Q: Take a nanobody against FliS from a Gammaproteobacteria bacterium, the chaperone that handles flagellin before export. How does the starting design sit? Residues are counted straight along each chain.
Target sequence: MSALALKAYRNTALDSRCEDSSKRDLVIMMYDAAIDAIRIAREHALRQERRAVNASTTRALSILSGLRETLDVEKGGSVAAHLNDFYQFLMRRLVRAGASSSTEDLAECQDLLGQVREAWAAIAPQTVGEVNRRMFVVHS
Starting binder sequence: EVQLQASGGGLVQAGGSLRLSCAASRSTDVPYGRGWYRQAPGKQRELVASIKLDGTTNYPDSVKGRFAISRDNAENTVYLQMNSLKPEDTAVYYCNTEGVLGGEFWGQGTQVTVSS

Computed backbone of the complex, before any changes:
């Protein structure tokens, strides 16, 4: 599961030099940014601040679009296809939720994205080697 | 962990109907798809119905028009309505759930026997 999930995203020349744990962390950071944007949209919806709901929802959609655009369907196999479909489904629901300023529908979008975020987090990272790498460097 | 319970199998005369159900526990990964598969003795397991996250369904030609998959998301339950049953439909029927990040979970099988 974890190796296939990380293969779902394209490598760039710079990314191809990174460990799999770094790619997982980048994906989780993007999820957290999108989740935070939805949370902010919910707060604005409670205050009936329609323009701010639209702005925060648009930010979340932009992040999801970026996640979708970086998928490598050829190398990522079924997980990349599943993620592509999930992002498309979520983006459609998020557009409707933002347009209606529905706090309940925004909460559903936040919950769905959070569930997949937790699945990413459950993938066992290799040891984060920043501290360990510094110790090796010090030895030299 | 997802636990799946399939039920509703039994013995039925050709031309008859059965409704299978499969209840799932809550998953930590969003279900991408749910499906029904069958396996007859000495044969490979084959898909007979699937339903994706967006509600899109899929059926092989051998059951299209006779079988219908549906779901109740509030109950975490998926159903298979089987009509116009044939002796060739005799098999053990399994349900599964597939998560967005690829986890796959299977239920216990339920026997369907169609007599001529």
């Amino acid at each position: 599961m974890s190796a296939l999930a990380l293969k779902a995203y394209r490598n760039t020349a710079l990314d191809s030099r990174c460990e799999d744990s770094s790619k997982r962390d980048l994906v989780i950071m993007m999820y957290d940014a999108a989740i935070d944007a939805i949370r902010i949209a919910r707060e604005h919806a409670l205050r009936q601040e329609r323009r701010a709901v639209n702005a925060s929802t648009t930010r979340a959609l932009s992040i999801l679009s970026g996640l979708r655009e970086t998928l490598d369907v050829e190398k990522g196999g079924s997980v990349a296809a599943h993620l592509n479909d999930f992002y498309q489904f979520l983006m459609r629901r998020l557009v409707r939720a933002g347009a209606s300023s529905s706090t309940e529908d925004l909460a559903e979008c936040q919950d769905l994205l959070g569930q997949v975020r937790e699945a990413w987090a459950a993938i066992a990272p290799q040891t984060v080697g920043e501290v360990n790498r510094r110790m090796f460097v010090v030895h030299s | 962990e997802v636990q799946l319970q399939a039920s509703g199998g039994g013995l039925v005369q050709a031309g008859g109907s059965l409704r299978l159900s499969c209840a799932a526990s809550r998953s930590t990964d969003v279900p991408y798809g749910r499906g029904w598969y069958r396996q007859a003795p000495g044969k490979q397991r084959e898909l007979v119905a699937s339903i994706k996250l967006d509600g899109t369904t899929n059926y092989p030609d051998s059951v299209k028009g006779r079988f219908a998959i549906s779901r109740d998301n509030a109950e975490n339950t998926v159903y298979l309505q089987m009509n116009s049953l044939k002796p060739e439909d005799t098999a053990v029927y399994y349900c599964n759930t597939e998560g967005v990040l690829g986890g796959e979970f299977w239920g216990q099988g339920t026997q369907v026997t169609v007599s001529s």

A: All three binder loops meet a mostly helical face of FliS. In CDR1, V30 lies against the target's F86, L112, Q115 and V116, D29 touches A119, and Y32 contacts H82 and D85 and hydrogen-bonds to D85. In CDR2, L53 rests on F86 and F89. In CDR3, E98 meets H82, V100 reaches L83, F86 and V116, and L101 fills a greasy patch of L83, V116, A119 and W120. Every structure here, and every verdict on binding, is a computer model's estimate from predicted interfaces, not a laboratory measurement.

Q: Start with a double mutant of this template: R26→K in CDR1 and E98→D in CDR3. What happens?

A: It is expected to hurt, by a large margin, so the template stays. R26 has no steady target contact, while E98 touches H82. Both replacements keep their charge, and D98 is merely shorter than E98. The model finds no reliable placement for the mutant, so the contacts can't explain the size of the drop.

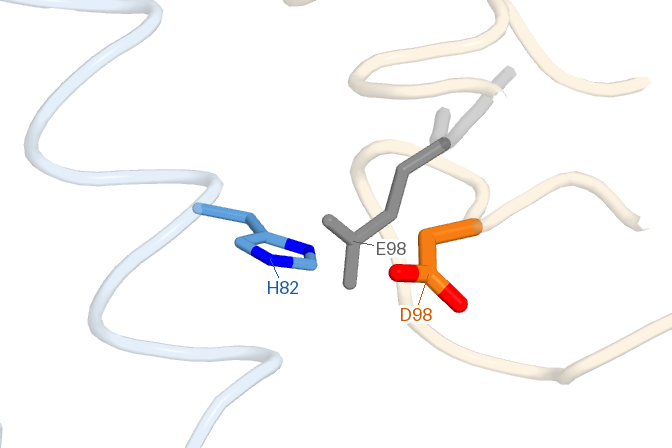
E98→D near the target's H82, with the old side chain in gray, the new one in orange and target residues in blue. Only one of the repeated predictions is pictured each time, with dashes for its possible hydrogen bonds; some don't hold up in repeat predictions, and the text doesn't count them.

Q: Next, two CDR1 replacements together: V30→I and Y32→F. How do they fare?

A: The pair is predicted to be strongly damaging, and neither is kept. V30 touches F86, L112, Q115 and V116; Y32 contacts H82 and D85. F32 keeps the aromatic ring but has no hydroxyl, so its side chain can't hydrogen-bond to D85. That may contribute, but I30 changes too, and no dependable pose emerges to separate them.

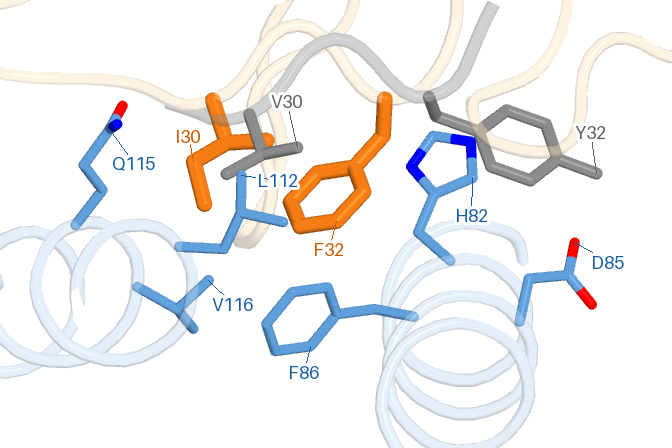
V30→I and Y32→F, with target residues H82, D85, F86, L112, Q115 and V116.

Q: Now a single replacement in CDR3, L101→E?

A: This one is predicted to be severely damaging, and the template keeps L101. That leucine sits among L83, V116, A119 and W120, a largely nonpolar patch. A likely reason is that E101 brings a negative charge where the surroundings offer it little. The model can't place the mutant with confidence.

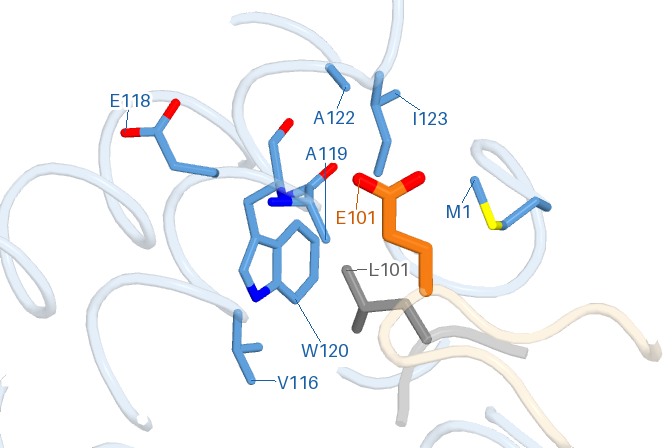
L101→E laid onto the earlier design's pose, near V116, A119, W120 and I123 of the target.

Q: And Y32→S, alone?

A: It is expected to hurt, though less drastically than L101→E; Y32 remains. The tyrosine contacts H82 and D85 and hydrogen-bonds to D85. Serine is polar but small and has no ring, so it probably can't cover the same surface. The mutant's own pose is too uncertain to show what remains.

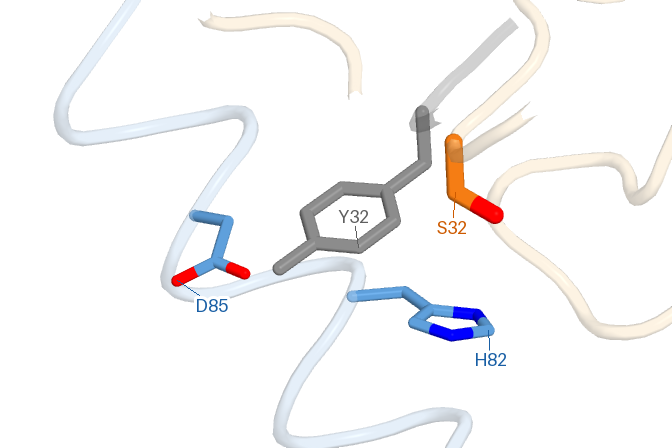
Y32→S beside the target's H82 and D85.

Q: What if Y32→R is combined with K52→Q and D54→L in CDR2?

A: A large loss is predicted, and none of the three is carried forward. In the template, Y32 holds H82 and D85, K52 has no steady contact, and D54 only grazes F89. R32 could in principle attract the acidic D85, but it lacks tyrosine's ring, which may matter more. With three replacements and no trustworthy pose, the blame can't be assigned.

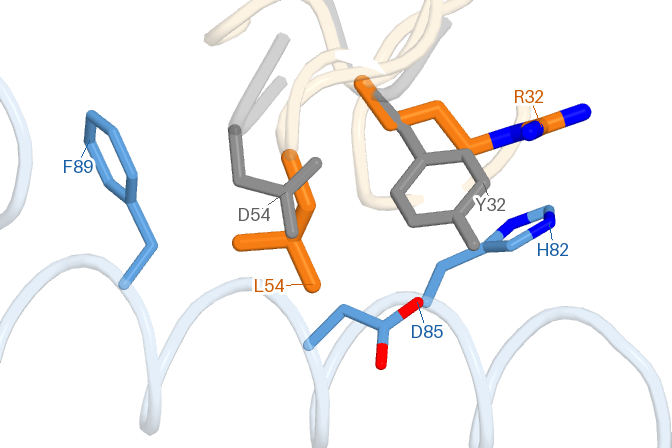
Y32→R and D54→L, with target residues H82, D85 and F89.

Q: Further along CDR1, how about S27→Y with D29→L?

A: Together they are predicted to be damaging, and the template is unchanged. S27 makes only slight contact with Q115, and D29 lies against A119. Both replacements are bulkier, and L29 also gives up a negative charge. The mutant has no settled pose, so the contacts leave the cause open.

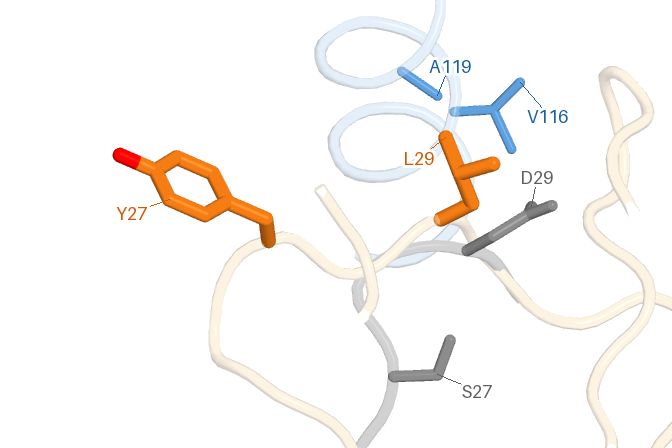
S27→Y and D29→L, with V116 and A119 of the target.

Q: Consider a triple mutant across the loops: D29→Y, L53→K and G99→K.

A: It is expected to hurt, and the template stands. Here the model does give a pose, but a shifted one. Y29 moves from A119 to F86 and F89, K53 trades those two phenylalanines for a salt bridge with D85, and K99 still makes only slight contact with H82. R26 and S27 both gain contact with Q115, S27 through a backbone hydrogen bond. Meanwhile V30 loses L112, Q115 and V116. Perhaps the new contacts don't repay that lost nonpolar contact.

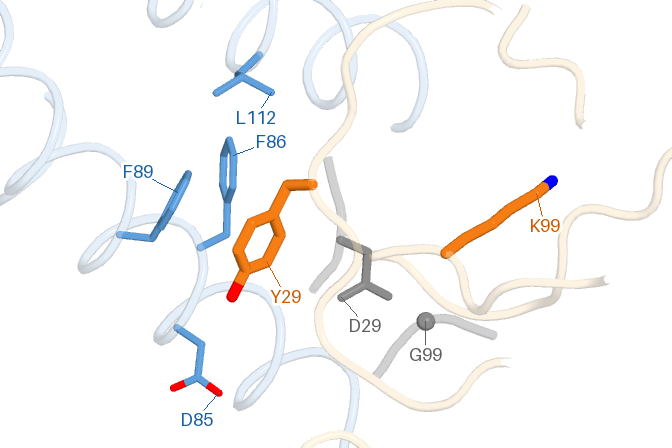
D29→Y and G99→K, with the old binder laid onto the new pose, near D85, F86, F89 and L112 of the target.

Q: Another triple: L53→Y in CDR2, with L101→M and G103→D in CDR3?

A: It is predicted to be heavily damaging, and all three are dropped. L53 covers F86 and F89, L101 covers L83, V116, A119 and W120, and G103 has no steady contact. Y53 is larger and more polar, M101 stays nonpolar, and D103 adds a negative charge. With no firm pose, nothing shows which replacement is at fault.

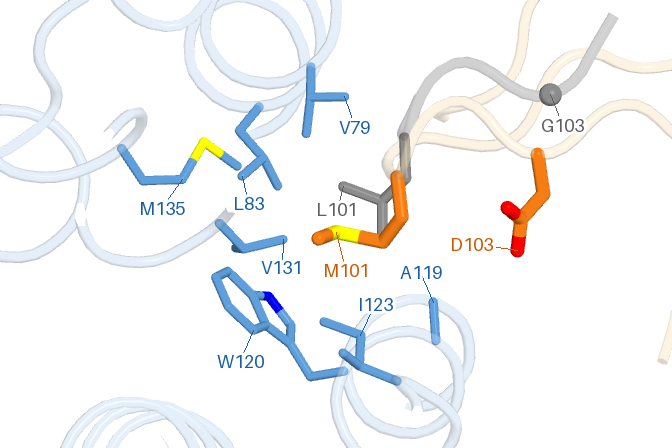
L101→M and G103→D, with target residues including L83, A119, W120 and I123.

Q: Try D54→H in CDR2 with V100→I and L101→M in CDR3.

A: This trio is predicted to be advantageous, and all three replacements enter the template. H54 hydrogen-bonds to D85 and rests on F89. I100 keeps L83 and V116 but not F86; M101 keeps A119 and W120, gives up L83 and V116, and adds I123. Nearby, K52 forms a salt bridge with D85, V30 swaps L112 and V116 for A119, and L53 swaps F89 for L112. The added polar contacts with acidic D85 may help, though the credit belongs to the group. M101 also appeared in the previous mutant, so it need not be harmful in itself.

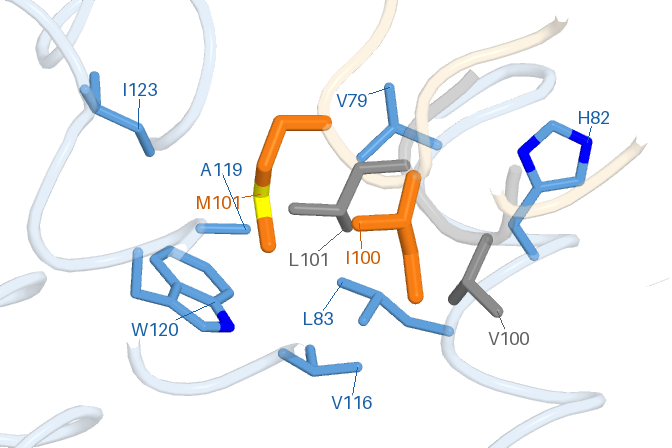
V100→I and L101→M, with target residues L83, V116, A119, W120 and I123.

Q: On that new template, what do E98→S and G99→P do in CDR3?

A: As a pair they are expected to help, and both are carried forward. S98 makes only slight contact with H82, where E98 had a firmer one, but P99 now hydrogen-bonds to H82 through its backbone. Y32's side chain gains a hydrogen bond to the backbone of F86, and K52 lies closer against D85. These extra polar contacts plausibly outweigh what E98 gave up; the two replacements aren't tested apart.

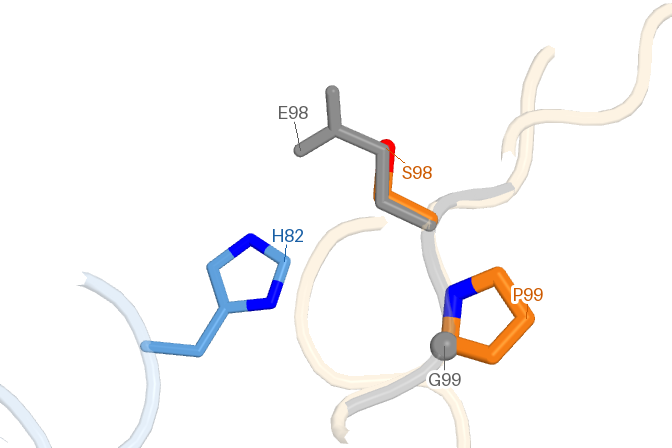
E98→S and G99→P beside the target's H82.

Q: Now Y32→E, K52→R and I100→W together?

A: They are predicted to be very damaging, and the template holds. Y32 contacts H82, D85 and F86, K52 pairs with D85, and I100 sits on L83 and V116. R52 keeps the positive charge, but E32 would bring a negative one towards acidic D85, a plausible source of repulsion. W100 is also much bulkier than isoleucine. No reliable pose is available to weigh these effects.

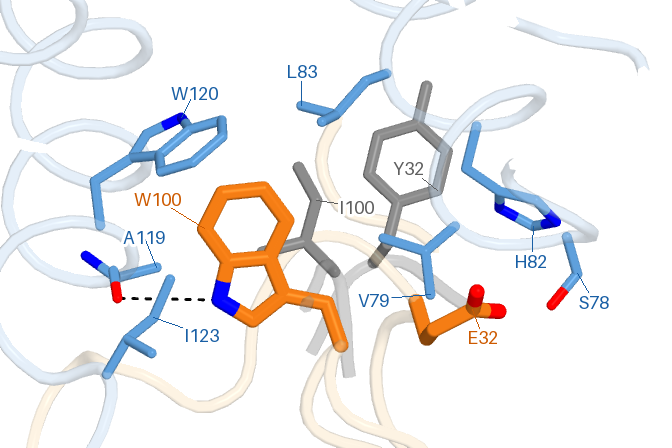
Y32→E and I100→W, with target residues including H82, L83, A119 and W120.

Q: What about L53→F with I100→P?

A: A large loss is expected, and neither replacement is kept. L53 touches L112, and I100 touches L83 and V116. Both newcomers are nonpolar, so polarity isn't an obvious culprit; a change of size and shape at either position may be. The model reaches no firm pose, and the pair can't be split.

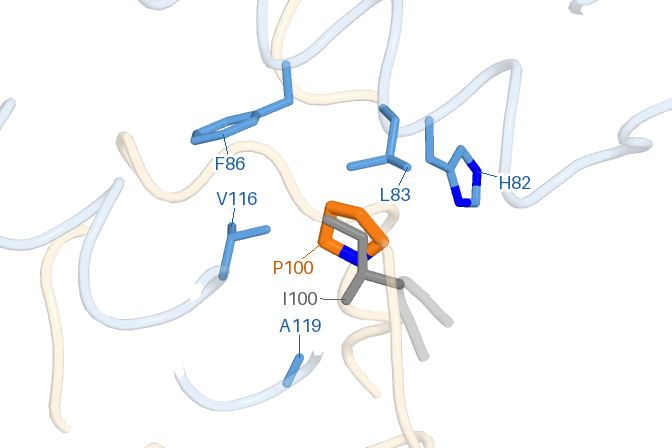
I100→P, with target residues H82, L83, F86, V116 and A119.

Q: Y32→R returns, this time with K52→S and G102→S. Does the newer template take it?

A: No: the mutant is predicted to be far worse, and the template is retained. R32 contacts and hydrogen-bonds to H82 but loses D85 and F86. S52 has no steady contact, so the salt bridge with D85 is gone, and S102 loses slight touches on S78 and V79. The pose shifts: D29 gains A119, V30 trades A119 for L112 and Q115, L53 loses L112, and P99 loses its backbone bond to H82. Weaker engagement of D85 is a reasonable suspect, shared between positions 32 and 52.

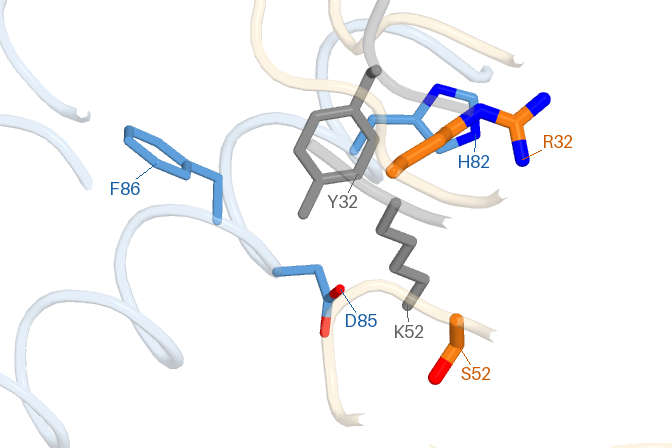
Y32→R and K52→S near the target's H82, D85 and F86.

Q: And Y32→A by itself?

A: This is predicted to be severely damaging, so Y32 stays. A32 still touches H82, but the contacts with D85 and F86 vanish, including both side-chain hydrogen bonds. P99's backbone bond to H82 disappears too. As the only replacement, it ties the loss to Y32: alanine has neither the ring nor the hydroxyl.

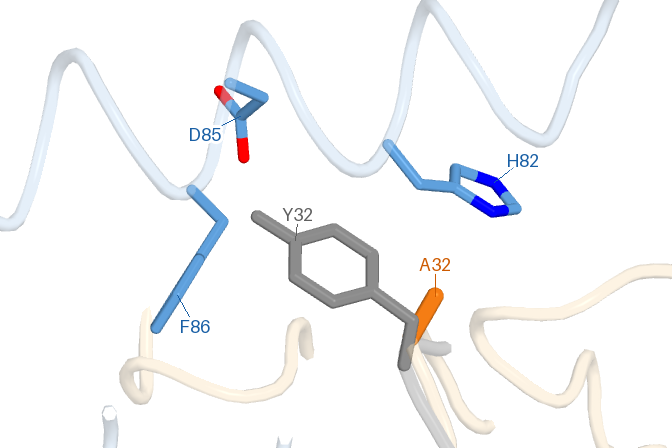
Y32→A near the target's H82, D85 and F86.

Q: One more single replacement, V30→L in CDR1?

A: It is predicted to be advantageous, and L30 joins the template. V30 touches A119 alone, whereas L30 reaches Q115, V116 and A119. I100 also gains a backbone hydrogen bond to H82. The longer nonpolar side chain probably covers more of this surface.

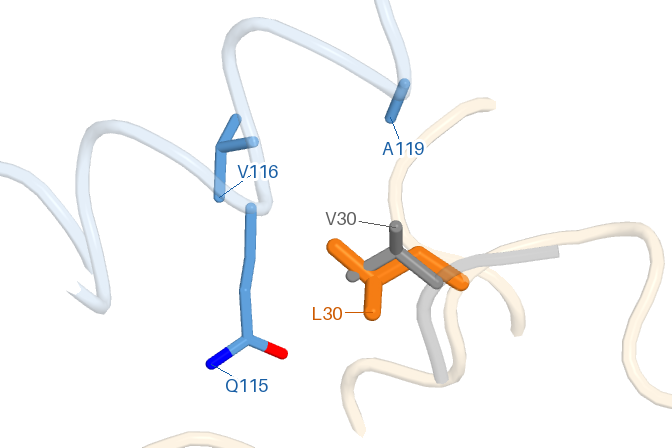
V30→L, with target residues Q115, V116 and A119.

Q: Which design is best overall, then?

A: The template carrying V30→L, D54→H, E98→S, G99→P, V100→I and L101→M. It is predicted to be far better than the starting design, with a confidently modelled interface.
Final binder sequence: EVQLQASGGGLVQAGGSLRLSCAASRSTDLPYGRGWYRQAPGKQRELVASIKLHGTTNYPDSVKGRFAISRDNAENTVYLQMNSLKPEDTAVYYCNTSPIMGGEFWGQGTQVTVSS

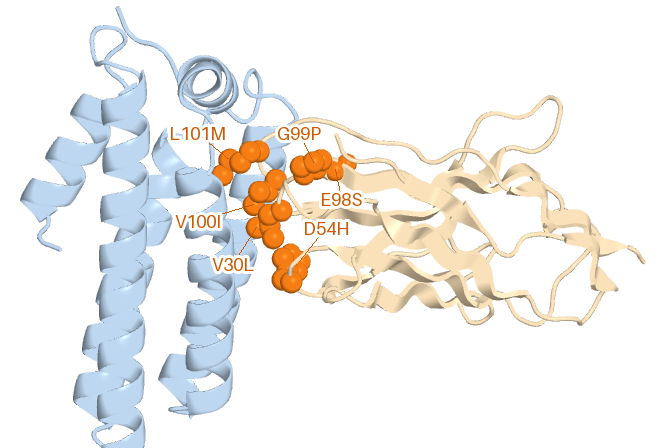
The whole final complex, with the target in pale blue, the binder in pale orange and the side chains that differ from the start as orange spheres.

Q: What does this face of FliS want from a binder?

A: The predictions favor nonpolar side chains over the greasy surface, and polar or positive ones around D85 and H82. Y32 is the clearest anchor: serine and alanine each hurt alone, and mutants with phenylalanine, arginine or glutamate there also lose. Keep both its ring and its hydroxyl.

At position 30, leucine improves on valine; isoleucine was tried only alongside Y32→F, so it stays unresolved. Position 101 suits leucine or methionine, against A119 and W120, and a negative charge there is to be avoided.

Other advice is more tentative, because the replacements came in groups. K52 and H54 both engage D85 in the best design, so a positive charge at 52 and a histidine at 54 look sensible. L53 and I100 fit as medium-sized nonpolar residues; the mutants with lysine, tyrosine or phenylalanine at 53, or tryptophan or proline at 100, all lose. S98 with P99 is favored as a pair, with P99's backbone meeting H82. Whether any of these designs truly binds remains unknown.